The target was an exonuclease domain-containing protein from Alphaproteobacteria.

Target sequence: MNQRMWAVDVEGNGGSPPEIVELAIVEMSGLALTGRHRHWRFRPKGGITPMVSRIHGIWERDVADAPEIEDVADDVLEWLEDAPIVGHNVRVELETIGRAIPDWTPVAAYDTLRVTRRLLPGEAKHGLEYLGTALGLADAARAATGGASHSAPYDAALSAILLDHLLSPLTEAERREVLDDADILRARQGSLL

Starting binder: MTELERAQAALEASLRPEMEAYAAKKGMTVEEFKEEFLEPLEETYREAFGEKNMPRLRAFLKQ

This is the structural model for those sequences.
């Protein structure tokens, strides 16, 4: 499969509901990274809690002069046009980006957490960075964007590399079946909406 | 409970909703979150309680 996909990750401000502080998008062609990627930092209206700042390294002062995401929504949409997204627990990205940019409608959303639960049922843990280390993928993720662990660029790249790692041994028919099961927008089609 | 233990429990309770949300985002349990992010949690406790209390508080964080 050589379809364009967007591996995505957001880092939040620690609020409820969370606001986006960092967004990374990494381009895929089929399962392969193309080398194109984009990264934004935004100023959240509600500030950033100290706990998440210590985790992802972004403090309120670091984004004091950054745009609010709504002010650059068209720029973000140009990077998300008409292709599936990929992410670990990707419902978070659907909800946070969709709240900030209501015009955005991804064609599919492949959740790598669902993929790992299906294909690695014997693993004790399914957290993204845990799997990156356990499967030997961390160096490739760091090389892809230059990002640190738990940063949006690193996590977006790692989600793509993880998907490639898990699906590459499969036949095309098996890959389709796994992706259909991982598509959280397809699961919503089964509800009475 | 000692005064330090009560204060530690109160801080954890105030942080728990945020820890739960972050852990869920990453596909991990809160217990996995605490293990993965021990250093940020220690720094949060150090800011709240001072360096002198950290040996006892580190024992709590690792349980």
């Amino acid at each position: 499969m050589n379809q364009r996909m967007w591996a995505v990750d957001v880092e939040g401000n620690g609020g409820s509901p969370p606001e986006i502080v960092e967004l990374a998008i990494v381009e895929m062609s089929g399962l392969a990274l193309t080398g194109r990627h984009r990264h934004w930092r935004f100023r959240p209206k509600g500030g950033i809690t100290p706990m998440v700042s210590r985790i992802h390294g972004i403090w309120e002062r670091d984004v004091a002069d950054a745009p609010e995401i709504e002010d650059v929504a068209d720029d973000v949409l140009e990077w998300l046009e008409d292709a599936p997204i990929v992410g670990h627990n990707v419902r978070v990205e659907l909800e946070t980006i969709g709240r900030a940019i209501p015009d955005w409608t991804p064609v599919a959303a492949y959740d790598t957490l669902r993929v790992t639960r299906r294909l690695l049922p014997g693993e004790a843990k399914h957290g993204l960075e845990y799997l990156g280390t356990a499967l030997g993928l961390a160096d490739a993720a760091r090389a892809a964007t230059g990002g640190a662990s738990h940063s949006a660029p690193y996590d977006a790249a790692l989600s793509a590399i993880l998907l490639d790692h898990l699906l590459s041994p499969l036949t095309e028919a098996e890959r389709r079946e796994v992706l259909d099961d991982a598509d959280i927008l397809r699961a919503r089609q089964g509800s009475l909406l | 409970m000692t005064e330090l233990e009560r204060a530690q429990a109160a801080l954890e309770a105030s942080l728990r909703p945020e820890m739960e949300a972050y852990a869920a985002k990453k596909g991990m349990t809160v217990e996995e979150f605490k293990e993965e992010f021990l250093e940020p949690l220690e720094e949060t406790y150090r800011e709240a309680f001072g360096e002198k209390n950290m040996p006892r508080l580190r024992a709590f964080l690792k349980q």

Every structure here, and every rise or fall in binding, was a computational estimate rather than a measurement.

The first variant was L15->V + F37->N. Binder L15, in helix 1, grazed target M51, while F37, in helix 2, packed against target I55 and H150. With these mutations, binding was predicted to go down. V15 still grazed M51, but N37 reached only I55, probably because a small amide could not cover the same surface as a phenyl ring.

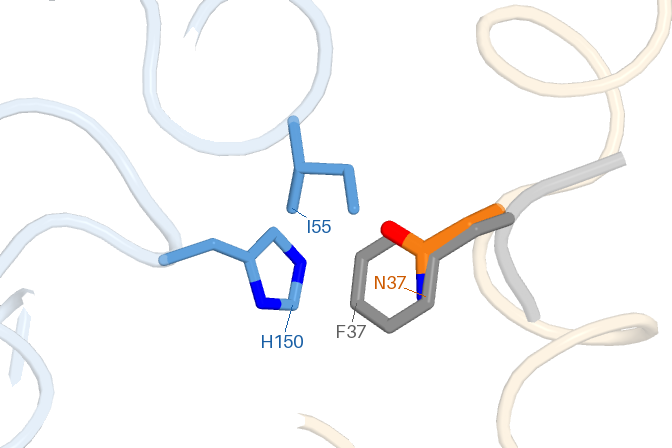
F37->N beside target I55 and H150, with the old side chain gray, the new one orange and target residues blue. Throughout, dashed lines are the polar contacts of just the one model drawn; the discussion ignores those that don't recur across predictions.

Next came A24->L + K25->N + E32->D + F37->I. A24's backbone hydrogen-bonded to target N89, and E32 lay against target K25's namesake residue type, the lysine K125. Binder K25 formed a salt bridge with target D9, hydrogen-bonded to target V10's backbone and packed on V10 and V92. The variant brought a predicted loss of affinity, and no reliable pose emerged. Losing K25's charge and reach was one plausible cause.

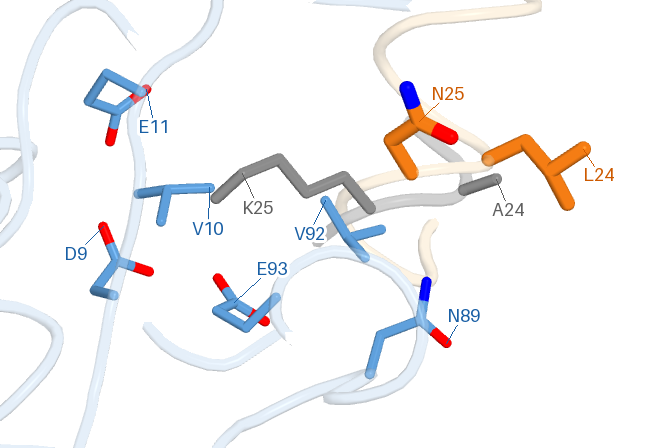
K25->N and A24->L near target D9, V10, N89 and V92.

K25->S + K26->R + E32->M + F37->W also changed K26, which formed salt bridges with target E11 and D155 and a backbone hydrogen bond with L128. This set was predicted to fall far short of the template, the best design so far. It could not be placed with confidence, leaving the cause unclear.

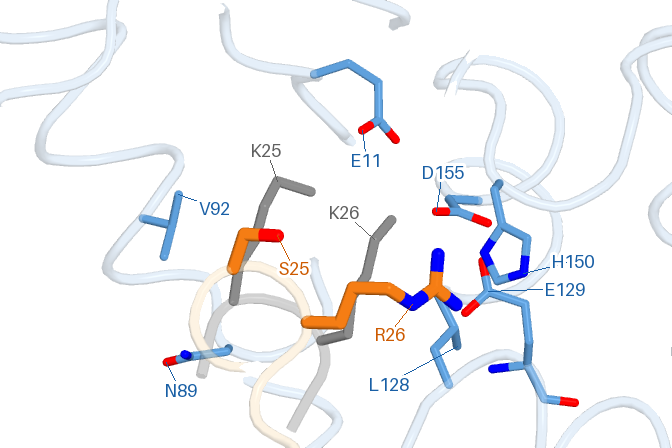
K26->R and K25->S laid onto the earlier pose, near target E11, L128 and D155.

In E18->Q + P40->K, the original glutamate hydrogen-bonded to target T49 and packed on G14, M51 and V52, while the proline rested on target R54 and I55. Predicted affinity rose sharply, and this became the template. Q18 kept those contacts except V52, and K40 kept the proline's partners. Binder L41 now reached target M51, though binder E35 lost its salt bridge to target K125. Removing a proline may have steadied helix 2, and a neutral amide may have suited the largely nonpolar patch, but neither mutation was tested alone.

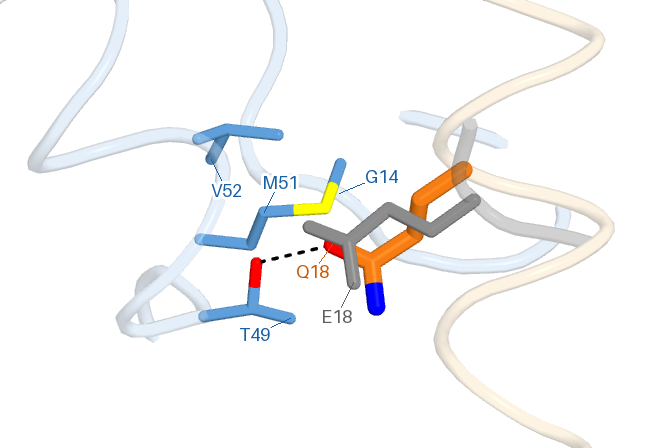
E18->Q among target G14, T49, M51 and V52.

A24->E + K26->Q altered the end of helix 1, where the binder met target N89, E11, D155 and L128. In a word, the prediction was worse. Both backbone bonds survived, and E24 added a salt bridge to target R91 and packing on V92. Q26 traded its salt bridges for a hydrogen bond to D155, which binder K25 now also engaged. Q18 slipped off target M51 and K25 stopped packing on V10, so the gains apparently did not cover the losses.

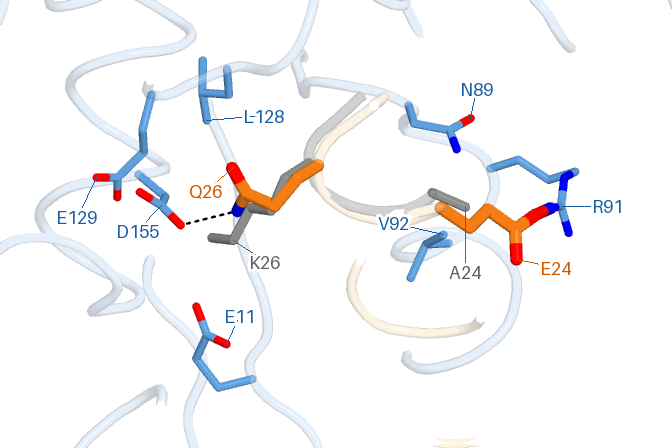
K26->Q and A24->E near target E11, N89, R91 and D155.

A24->P + K25->R + K26->D + F37->G replaced both lysines facing the target's acidic cluster of D9, E11 and D155, along with their neighbor and the ring on I55. Binding was expected to drop steeply, and no dependable pose was found. Aspartate could have been repelled by the cluster, while proline and glycine both tend to destabilize helices.

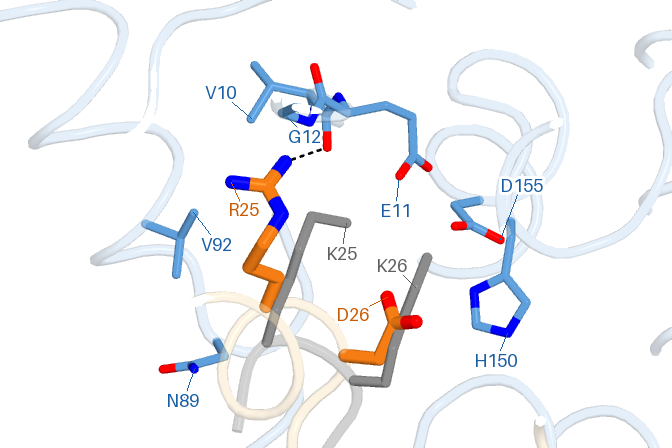
K25->R and K26->D near target V10, E11 and D155.

A24->S + E32->R + F33->L + F37->Q changed the residues at target N89 and K125 and both phenylalanines on I55, of which F33 also touched M51. The result was a large predicted loss, with an uncertain pose. Stripping both rings from this hydrophobic patch was a likely contributor.

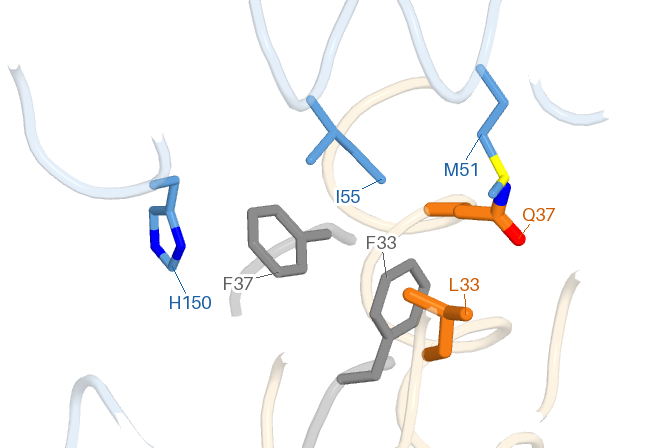
F37->Q and F33->L laid onto the earlier pose, by target M51, I55 and H150.

A13->R + K40->P + E43->D + A59->E combined two positions lacking steady target contacts with K40, on target R54 and I55, and E43, on R54. It was predicted to underperform the template badly. P40 missed I55, D43 only brushed R54, and binder L41 and Q18 lost target M51 and G14, respectively. That fitted the idea that proline hindered helix 2, without isolating it.

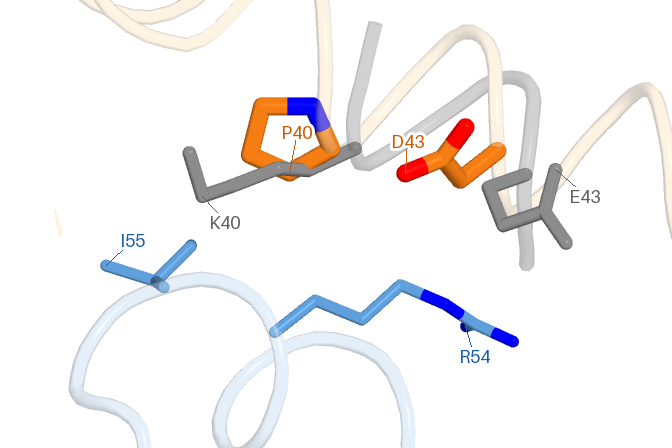
K40->P and E43->D beside target R54 and I55.

K26->E + F37->V reversed a charge facing target E11 and D155 and shrank the side chain on I55 and H150. Computed affinity fell heavily, and the binder had no convincing placement. Charge repulsion and poorer packing could both have contributed.

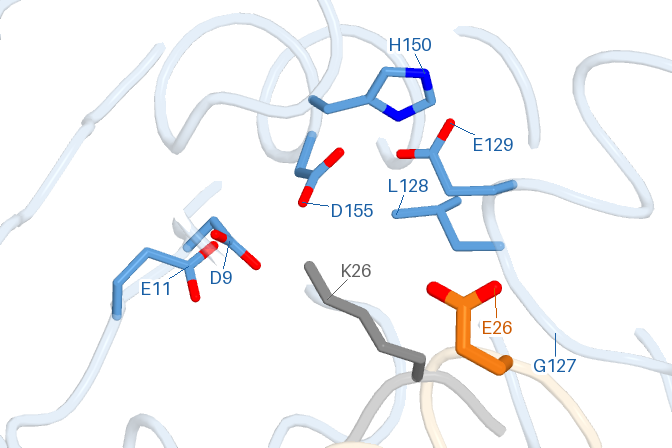
K26->E near target D9, E11 and D155.

F37->Y + E47->R added a hydroxyl to the ring on target I55 and H150 and replaced the salt-bridge partner of target R54. The modelled verdict was worse. Y37 kept I55 and hydrogen-bonded to H150, but R47 made no steady contact, as might be expected of one arginine facing another. Binder Q18 also lost target G14.

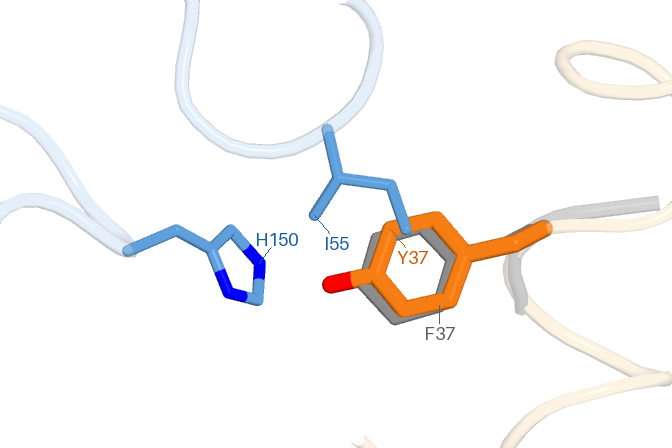
F37->Y beside target I55 and H150.

F33->V + E36->M + E43->Q + E47->M ran along helix 2, where F33 covered target M51 and I55, E36 hydrogen-bonded to target H150, and the other glutamates met R54. Binding was predicted to go far down, and no trustworthy pose remained. Hydrophobic and polar support had probably been weakened together.

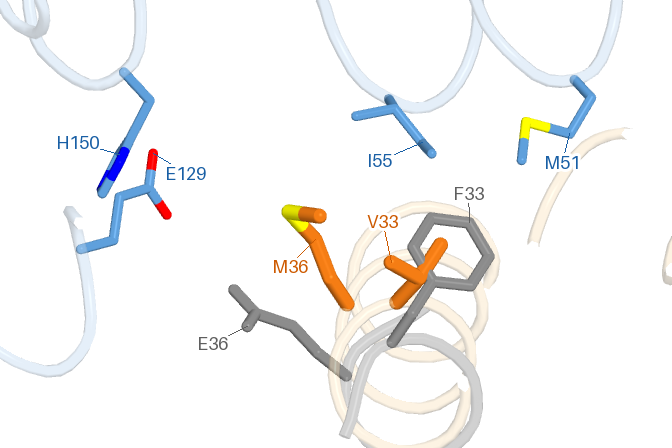
E36->M and F33->V near target M51, I55 and H150.

In M19->G + Y22->R + E32->A + F37->T, the original methionine skimmed target M51, and the tyrosine packed on I55 and hydrogen-bonded to H150. E32 and F37 still met target K125 and the I55 patch. This gave a large predicted loss and no settled pose, perhaps because I55 again lost aromatic partners.

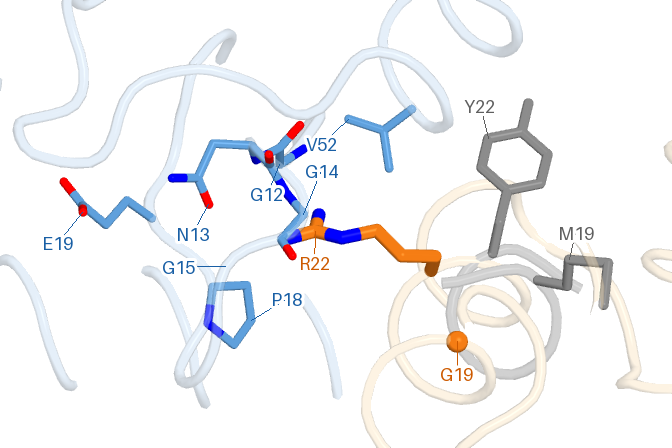
Y22->R and M19->G near target G12, G14 and V52.

A24->Q + M28->A changed the residue backbone-bonded to target N89 and a loop methionine that grazed target G127. The pair was predicted to trail the template. Both contacts persisted, while binder Q18 lost target G14 and K25 gained packing on target E11. These small shifts did not clearly explain the decline.

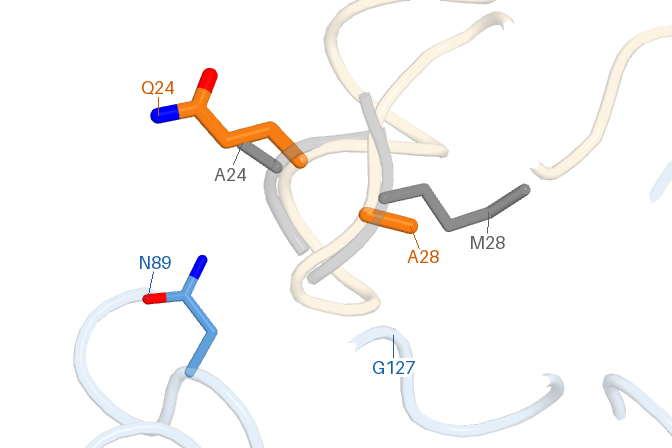
A24->Q and M28->A beside target N89 and G127.

L15->M + K26->R + E32->D + F33->K altered residues touching target M51, the acidic cluster, K125 and I55. Expected affinity decreased sharply, with no reliable pose. Putting a charge in place of F33's ring seemed a poor match for M51 and I55, though the other mutations may have mattered too.

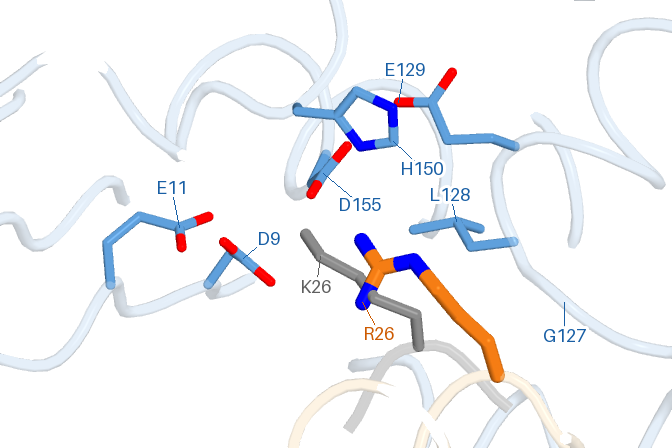
K26->R laid onto the earlier pose, near target E11, L128 and D155.

A24->E + K26->Q + E43->D + L57->F revisited the earlier pair at target N89 and the acidic cluster, also shortening E43, on target R54, and changing a helix 3 leucine with no steady target contact. This time the prediction was better, making it the new template. E24 again bridged to target R91, Q26 hydrogen-bonded to D155, and K25 added a salt bridge to D155. D43 stayed on R54, and F57 remained off the interface. Since the pair alone had lost, D43, F57 or both evidently tipped the balance, for reasons the contacts did not reveal.

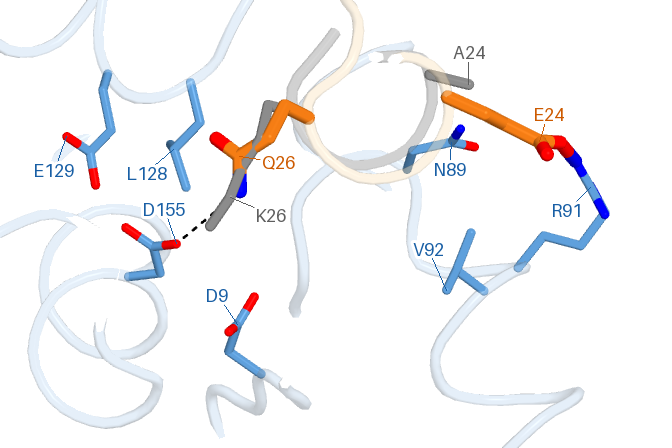
K26->Q and A24->E near target N89, R91, L128 and D155.

A7->E + P17->R + L38->K + R58->Y lay mostly away from the target, with only P17 brushing target S16. Binding was predicted to go up, and this variant took over as the template. No new contacts appeared, and binder Q18 lost target M51. The benefit may have come from the binder's own fold, perhaps through removing helix 1's proline.

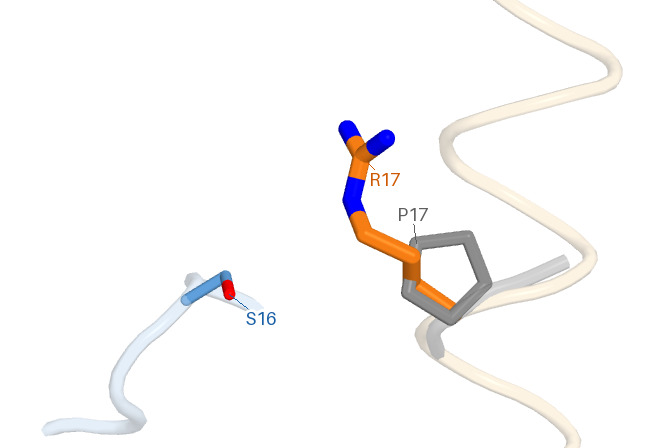
P17->R beside target S16.

E24->D + G27->L + K40->R + D43->N changed the partner of target R91, a loop glycine backbone-bonded to target G127, and two residues on R54. The outcome was a predicted loss. D24 kept its salt bridge, N43 stayed on R54, R40 added a hydrogen bond to R54's backbone, and L27 packed on target L113 and G127. However, the backbone bonds to G127 and L128 vanished, as did Y22's bond to target H150 and K25's bridge to D155. The turn may have needed a conformation that glycine adopts more easily.

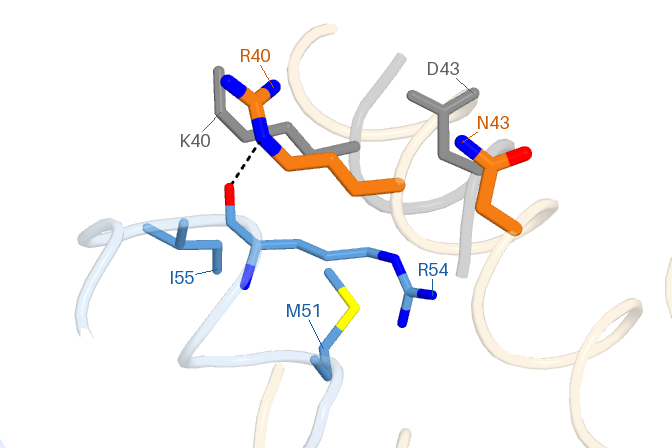
K40->R and D43->N beside target M51, R54 and I55.

The best design overall therefore carried A7->E + P17->R + E18->Q + A24->E + K26->Q + L38->K + P40->K + E43->D + L57->F + R58->Y. It had a confidently modelled interface and was predicted to bind far better than the starting binder.

Final binder: MTELEREQAALEASLRRQMEAYAEKQGMTVEEFKEEFKEKLEDTYREAFGEKNMPRFYAFLKQ

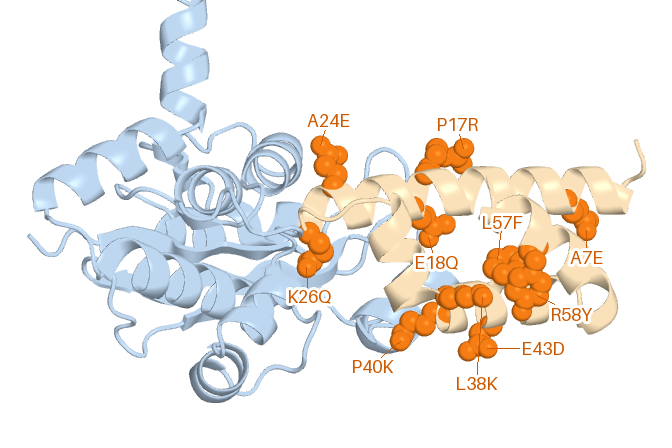
The final complex, with the target pale blue, the binder pale orange and side chains that differ from the start as orange spheres.

Taken together, the predictions favored a lysine at binder position 25, reaching target D9, E11 and D155, followed by a G27 turn whose backbone, with that of position 26, bonded to target G127 and L128. They also favored aromatic Y22, F33 and F37 around target I55, with L15, F33 and L41 on M51. Every variant replacing one of those rings or K25 lost, although always alongside other mutations.

Around this core, the preferred design offered hydrogen bonds from Q18 to target T49 and from Y22 and E36 to target H150, a long K40 side chain across target M51, R54 and I55, and acidic E47 and E24 opposite target R54 and R91. E24 and Q26 succeeded only in combination with other changes. The predictions argued against acids at position 26, a positive charge at 47, prolines within the contacting helices, and extra side-chain packing bought at the cost of the turn's backbone bonds.